Mutating a minibinder against an integron gene cassette protein

The surface that the binder covered was a run of beta strands and adjoining loops, where acidic side chains lay among small and hydrophobic ones. It belonged to a bacterial integron gene cassette protein, and the binder was a four-helix design of 89 residues. Every complex here was modeled, and every binding outcome was predicted from those models, with nothing measured.

The target sequence was: MIRSQPWLVIGIIFFGGCGAVQPAVETRPSLATAVSDNRQYVATVTVVGEKYALLLDGDVILGLDAIPTELEFSPTNDALLVVVSGDLYRYDIPARQATRLYEGVLSAEFSPSGQDIDYVDI

The binder started as: MKKLRVILFFYQRYQQLRRIVEDGGDPEALEKYKRELFRLALEYRDEEEELAALFRRKIRETANPRIARRLRDALAAFEFYMEIAREAQ

The predicted pose of the binder on its target:
């Protein structure tokens, strides 16, 4: 299954993009966004003072010191995975509870069942 | 190991840049991350082969194909920036 087009992303990163681009409007929702597979939840990252916050449907659920490198809903739509500054968090949506699982994480992904998190450490 | 931290920093900057490209975002931020990736490549260009080998080792450490794919994409970007940095000498 093809979800992303890494050659397109690499091309834009390295060779520039389209011509005129509208200057960034000072908007909070465009820093990072994820939508759950069932479309019930929207996670966004916005600026709060000199730091960031992760919001779930407008409610702050986690304070952040940087923009996450990974922000992904579980395939079961009951959790959100966040990797930020090498820290791996799992946010349990029904319980409304964030847990910091590991430090020194390079990359992470929910397993296909959504019951485990696969990761690569540094 | 300090070389693994270089890979972490490169991966983090690349992922941030990738999100701007895919989700839309501030063109100034896009250019900032591009400059940061280039600066990292310039700083570590003499260690390219060792860093790439560590990158490939991290790719082999996972059985998760989505993680492996993201790391391979980041490695391709790493190698591209290293090429640009060598040509800038």
């Amino acid at each position: 299954m093809i979800r992303s087009q890494p050659w397109l992303v690499i091309g834009i990163i390295f060779f520039g993009g389209c011509g005129a681009v509208q200057p960034a409007v000072e908007t909070r929702p465009s820093l990072a966004t994820a939508v759950s597979d069932n479309r019930q939840y929207v996670a966004t990252v916005t600026v709060v003072g000199e730091k960031y916050a992760l919001l779930l449907d407008g409610d702050v659920i986690l304070g952040l010191d940087a923009i996450p490198t990974e922000l992904e809903f579980s395939p079961t739509n009951d959790a959100l995975l966040v990797v930020v500054s090498g820290d791996l968090y799992r946010y349990d949506i029904p319980a409304r509870q964030a847990t910091r699982l590991y430090e020194g994480v390079l990359s992470a992904e929910f397993s296909p069942s959504g019951q485990d998190i696969d990761y690569v450490d540094i | 190991m300090k070389k693994l931290r270089v890979i972490l920093f490169f991966y983090q900057r690349y992922q941030q840049l990738r999100r701007i490209v895919e989700d839309g975002g501030d063109p100034e931020a896009l250019e900032k991350y591009k400059r940061e990736l280039f600066r990292l490549a310039l700083e570590y260009r003499d260690e390219e082969e060792e860093l790439a080998a560590l990158f490939r080792r991290k790719i082999r450490e996972t059985a998760n194909p989505r993680i492996a794919r993201r790391l391979r994409d980041a490695l391709a970007a790493f190698e591209f920036y290293m090429e640009i940095a060598r040509e800038a000498q």

Each mutant was built on the best design so far, called the template, and compared with it. Mutations always refer to the binder.

We began with G24A and K34R. Loop residue G24 had no lasting hold on the target, while K34, in helix 2, lay against target I13. The pair was predicted to be harmless, and the template stayed. A24 remained free and R34 only grazed target F14, so neither seemed to add much, although the binder moved somewhat.

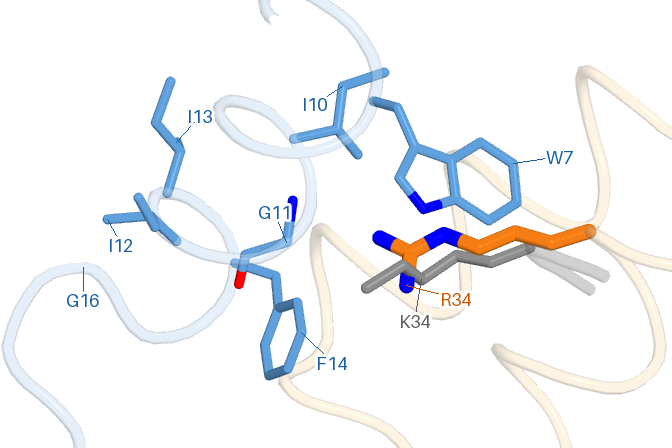
K34R is shown near target I13 and F14, with the old side chain gray, the new one orange and target residues blue. These views use one predicted model apiece and draw its polar contacts as dashes; a bond that most other predictions lack is treated as absent in the text.

Next came R18H with R70E. In helix 1, R18 rested on target V9. In helix 4, R70 formed salt bridges with target E70 and E109 and hydrogen bonds to target S107 and the A108 backbone. This mutant scored far below the template, and the model could not place it reliably. An acid facing those glutamates was the likely problem, though R18H could have contributed.

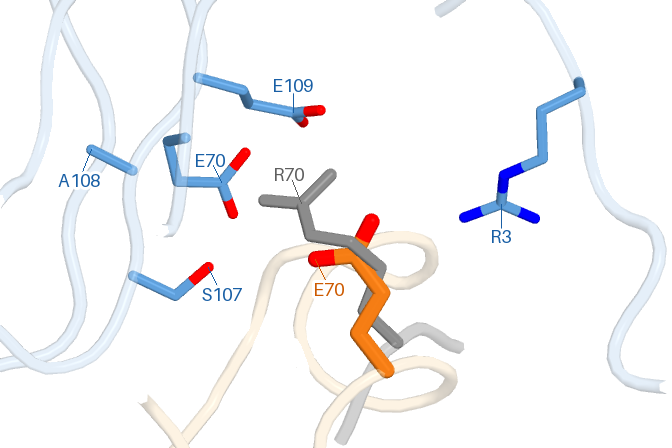
R70E is shown with target E70, S107, A108 and E109.

R70D changed that same salt-bridging arginine on its own. The calculation strongly disfavored it and found no trustworthy arrangement for the complex. Here one mutation sufficed, probably because aspartate gave up the arginine's bonds and brought negative charge to an acidic patch.

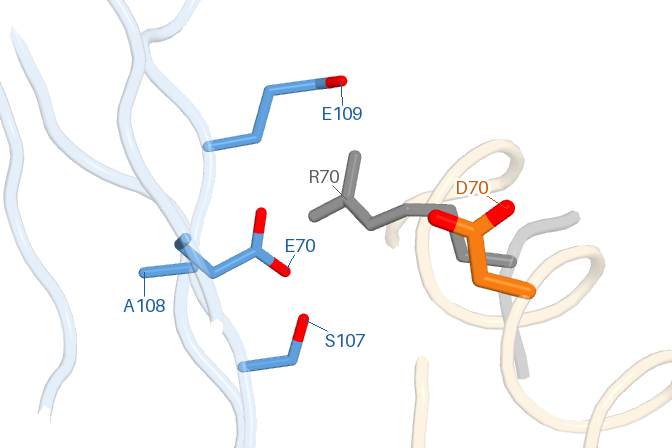
R70D is shown with target E70, S107, A108 and E109.

Another mutant combined Q15L and I67V. Q15, in helix 1, touched target T69, and the binder's I67, in helix 4, lay across target S107, A108, E109 and D118. The mutant scored about level with the template and was not kept. L15 still met T69, while V67 now touched target L106 and V120. The binder seemed to accommodate the changes by sliding, trading the side-chain hydrogen bonds of its Y11 for one to the target L106 backbone.

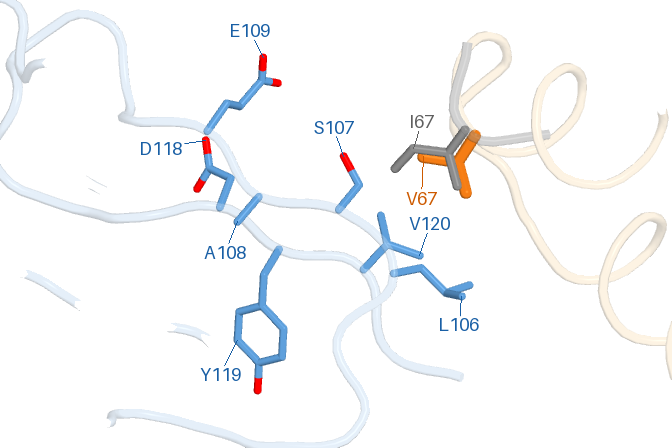
I67V is shown with target L106 through E109 and D118 through V120.

Q15R then put an arginine in place of the glutamine beside target T69. It outperformed the template in silico and replaced it. R15 kept the T69 contact and added a salt bridge to target E70, a plausible source of the gain, since leucine had offered no such charge. The binder also shifted, bringing its D23 against target A32 and T33.

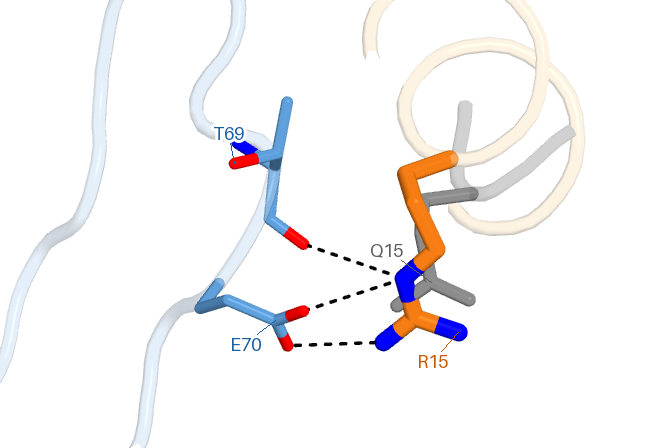
Q15R is shown with target T69 and E70.

With R15 in place, we turned to Y11R. This helix 1 tyrosine hydrogen-bonded to target E70 and S107 and leaned on target L106 and S107. By the model, the mutant was less likely to bind. R11 found no stable partner, and in the displaced binder R15 lost its salt bridge. Positive charge near the acidic patch apparently could not replace the fit of the ring.

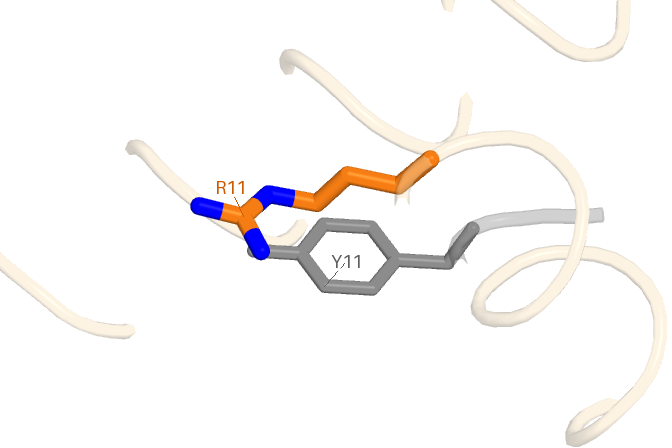
Y11R is shown with the old binder laid onto the new pose and no target residue near enough to draw.

Y11A cut the same tyrosine, with its contacts to target E70, L106 and S107, down to a methyl group. That was predicted to be harmful. A11 did not engage the target, and the binder moved, drawing R15 off target T69. With both a long and a short replacement failing, the tyrosine probably helped set the position of helix 1.

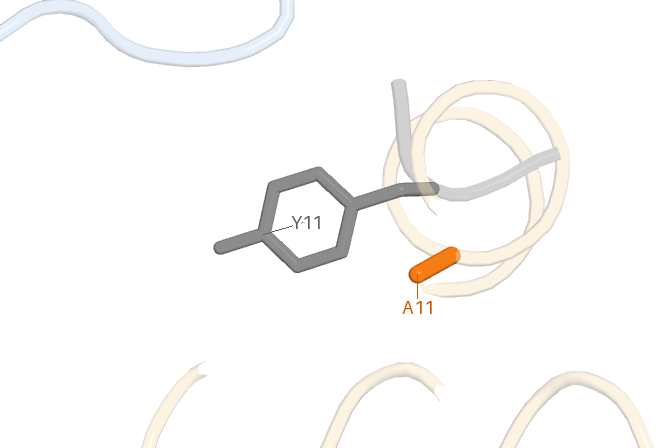
Y11A is shown with the old binder laid onto the new pose and no target residue within drawing range.

N64D was then paired with R70E. N64, in the loop before helix 4, hydrogen-bonded to target D118, while R70 still bridged target E70 and E109. The mutant underperformed badly in silico, yielding no dependable complex. Both mutations aimed acids at acids, so repulsion was a reasonable explanation, but the share due to N64D could not be separated.

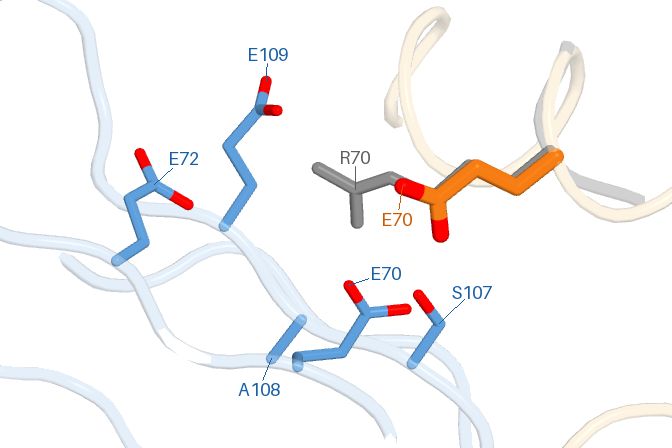
R70E is shown on the earlier design's pose, with target E70, E72, S107, A108 and E109.

Y11S and T62L followed, replacing the tyrosine that bonded to target E70 and S107 and a loop threonine that touched target V120. The calculation put this mutant far below the template and left its placement uncertain. Serine kept a hydroxyl but presumably lacked the reach and surface of tyrosine. T62L, never tested alone, may have added to the damage.

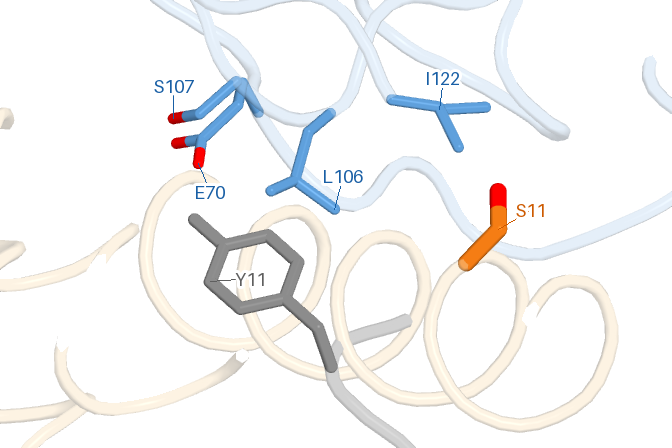
Y11S is shown on the earlier design's pose, with target E70, L106, S107 and I122.

Q12S shortened a helix 1 glutamine that rested against target T69. The change was predicted to be harmless, and the template was retained. S12 only brushed T69, which suggested that the glutamine's contact was worth little.

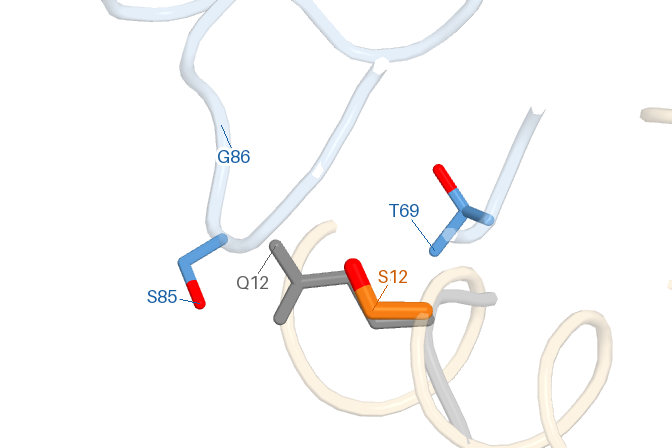
Q12S is shown with target T69, S85 and G86.

We then came to L4S with E31Q. L4, near the start of helix 1, had only a glancing contact with target I122, and E31, in helix 2, had no regular partner on the target. This mutant scored far above the template and took its place. S4 settled against I122, while Q31 stayed unengaged. As the binder repositioned, its R66 gained a salt bridge to target E72, its K58 reached target V120, and its D23 left target A32 and T33. Removing a negative charge may have suited the acidic target, but the local contacts did not explain so large a gain, and neither mutation was isolated.

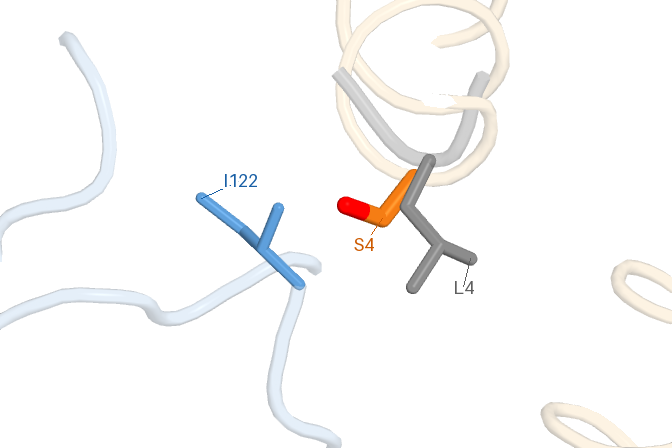
L4S is shown with target I122.

On this template, Y11Q exchanged the tyrosine at target E70, L106 and S107 for a flexible amide. The calculation disfavored it. Q11 touched L106 and hydrogen-bonded to its backbone, but the bonds to E70 and S107 were gone. Hydrogen-bonding ability alone seemed insufficient without the tyrosine's length and shape.

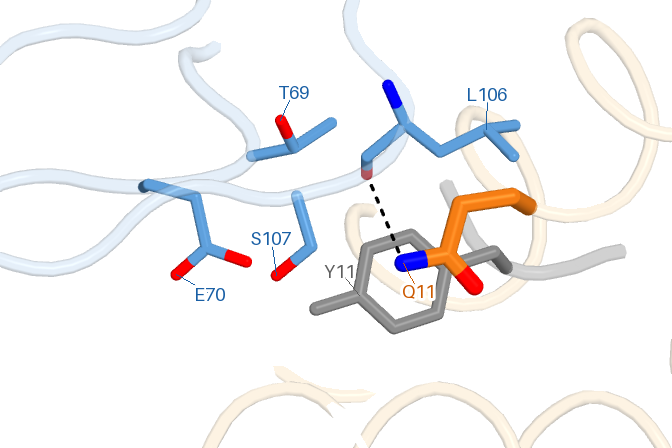
Y11Q is shown with target T69, E70, L106 and S107.

R19P altered a helix 1 arginine that lay against target A32 and T69 and hydrogen-bonded to the backbone of target P68 and T69. The model judged this mutant less likely to bind. P19 held no persistent contact, and the binder shifted. Proline cannot donate those hydrogen bonds, and it may also have distorted the helix.

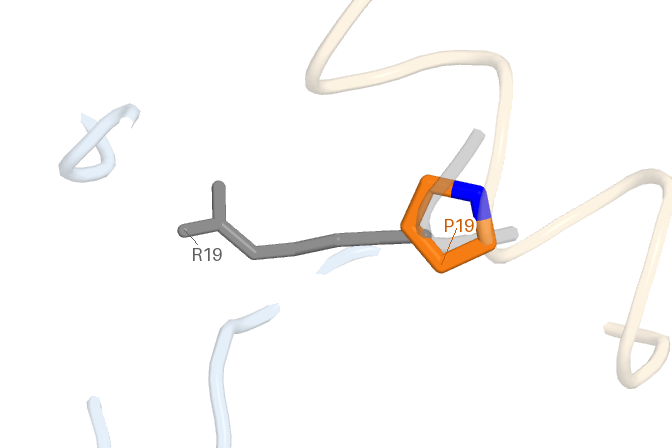
R19P is shown with the old binder laid onto the new pose and no target residue close enough to include.

Q12R was combined with I67V. Q12 touched target T69, and the binder's I67 covered target S107 through E109 and D118. The combination was predicted to be very harmful, with no credible docking. Since V67 had been tolerated before, crowding by R12 was a suspect, but that earlier result involved another template and another partner mutation, so the cause remained open.

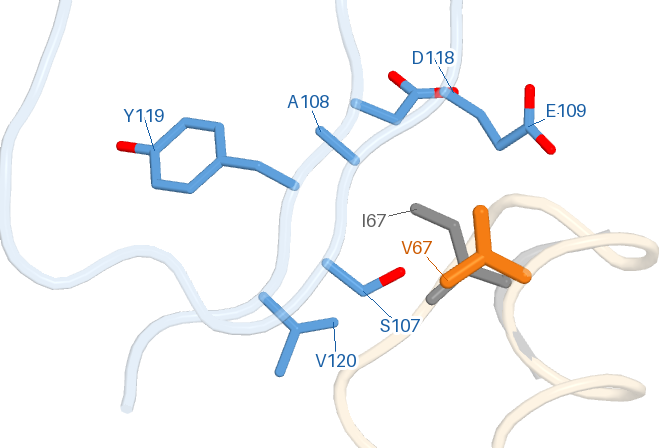
I67V is shown on the earlier design's pose, with target S107 through E109 and D118 through V120.

D23S came together with R70K. D23, at the end of helix 1, was by now making no consistent contact, while R70 bridged target E70 and E109 and bonded to target S107 and the A108 backbone. The pair was predicted to be helpful and became the template. K70 kept the salt bridges and the A108 bond, though not the bond to S107. S23 nestled against target S30, L31 and A32, hydrogen-bonding to the A32 backbone, and the binder's Q16, I20 and Y33 engaged target I67. A small, neutral serine plausibly let this end of the helix approach while lysine preserved the charge, though neither could be credited alone.

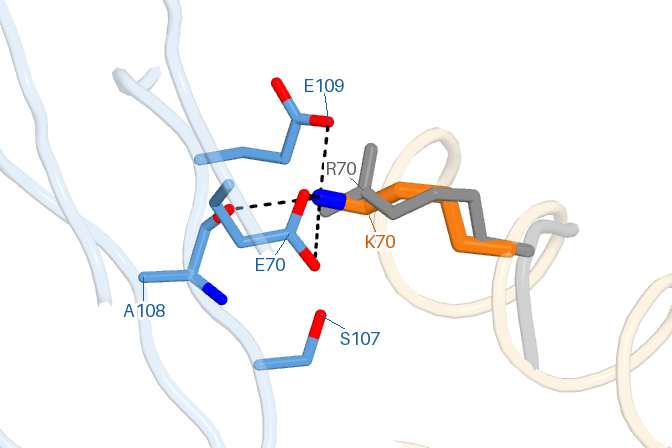
R70K is shown with target E70, S107, A108 and E109.

R19P was tried again on the new template, where the arginine lay against target A32 and L71. It scored below that template. P19 just skimmed target L31, while the binder's I20 lost target I67 and its S23 lost the bond to the A32 backbone. Those neighboring losses fitted the idea that proline disturbed this part of the helix.

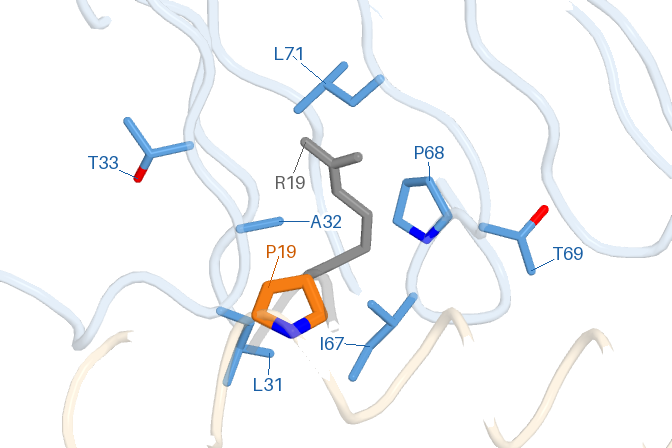
R19P is shown with target L31, A32, T33, T69 and L71.

R19H replaced the same arginine, beside target A32 and L71, with an imidazole ring. The calculation favored it, making it the template. H19 fitted against target A32 and T69 and hydrogen-bonded to the T69 backbone, while the binder's S23 gained a bond to target T33. The site seemed to suit a compact hydrogen-bond donor that, unlike proline, was compatible with a helix.

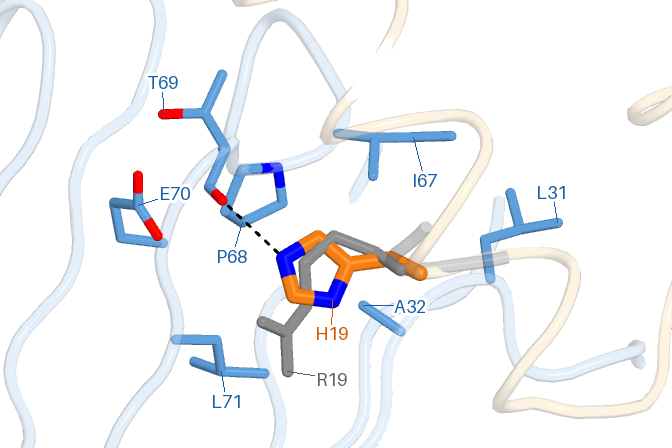
R19H is shown with target L31, A32 and I67 through L71.

R5Q was paired with K70E. R5, in helix 1, had no sustained contact, whereas K70 bridged target E70 and E109 and bonded to the target A108 backbone. By the model, this mutant was far less likely to bind. Neither new side chain held on to the target, the binder moved, and its Y11 lost the bond to target E70. Charge reversal was the likely cause, as with the other acids at position 70, though R5Q was not tested separately.

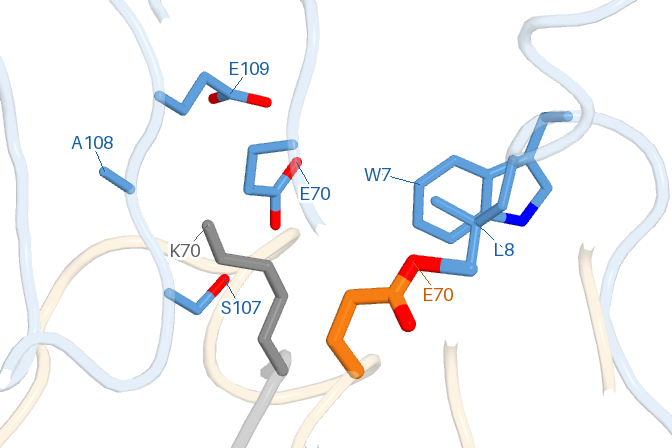
K70E is shown with target E70, S107, A108 and E109.

The best design overall was therefore the R19H mutant, which also carried L4S, Q15R, D23S, E31Q and R70K. It scored far above the starting binder, and its modeled interface was confident.

Its sequence was: MKKSRVILFFYQRYRQLRHIVESGGDPEALQKYKRELFRLALEYRDEEEELAALFRRKIRETANPRIARKLRDALAAFEFYMEIAREAQ

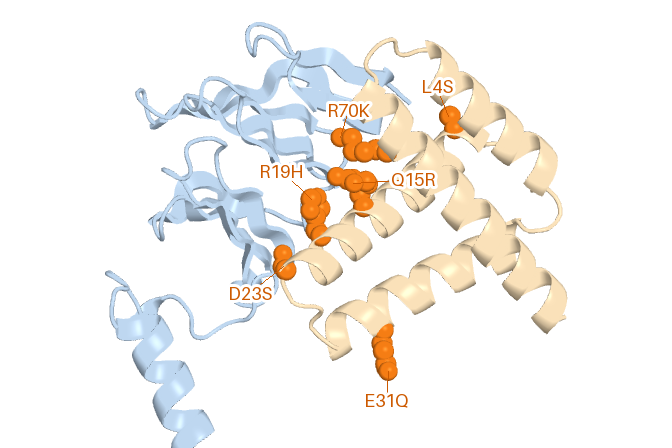
The whole final complex is shown with the target pale blue, the binder pale orange and side chains that differ from the start as orange spheres.

What the predictions favored against this target was, above all, positive charge placed at its glutamates: lysine or arginine at binder position 70, bridging target E70 and E109, and arginine at 15, reaching target E70. They also favored tyrosine at binder position 11, lying on target L106 and S107 and bonding to target E70 and S107. Farther along helix 1, they preferred compact hydrogen-bonding residues, with histidine at 19 against target A32 and T69 and, on paired evidence, serine at 23 beside target S30 through T33.

The binder's I67 across the target strands, N64 at target D118, R66 at target E72 and E109, and K58 at target D121 supported the modeled interface, but none was mutated alone. Serine at binder position 4 and glutamine at 31 were favored as a pair, for unclear reasons. The predictions argued against an acid at binder position 70, proline at 19, and every tested replacement of the tyrosine at 11.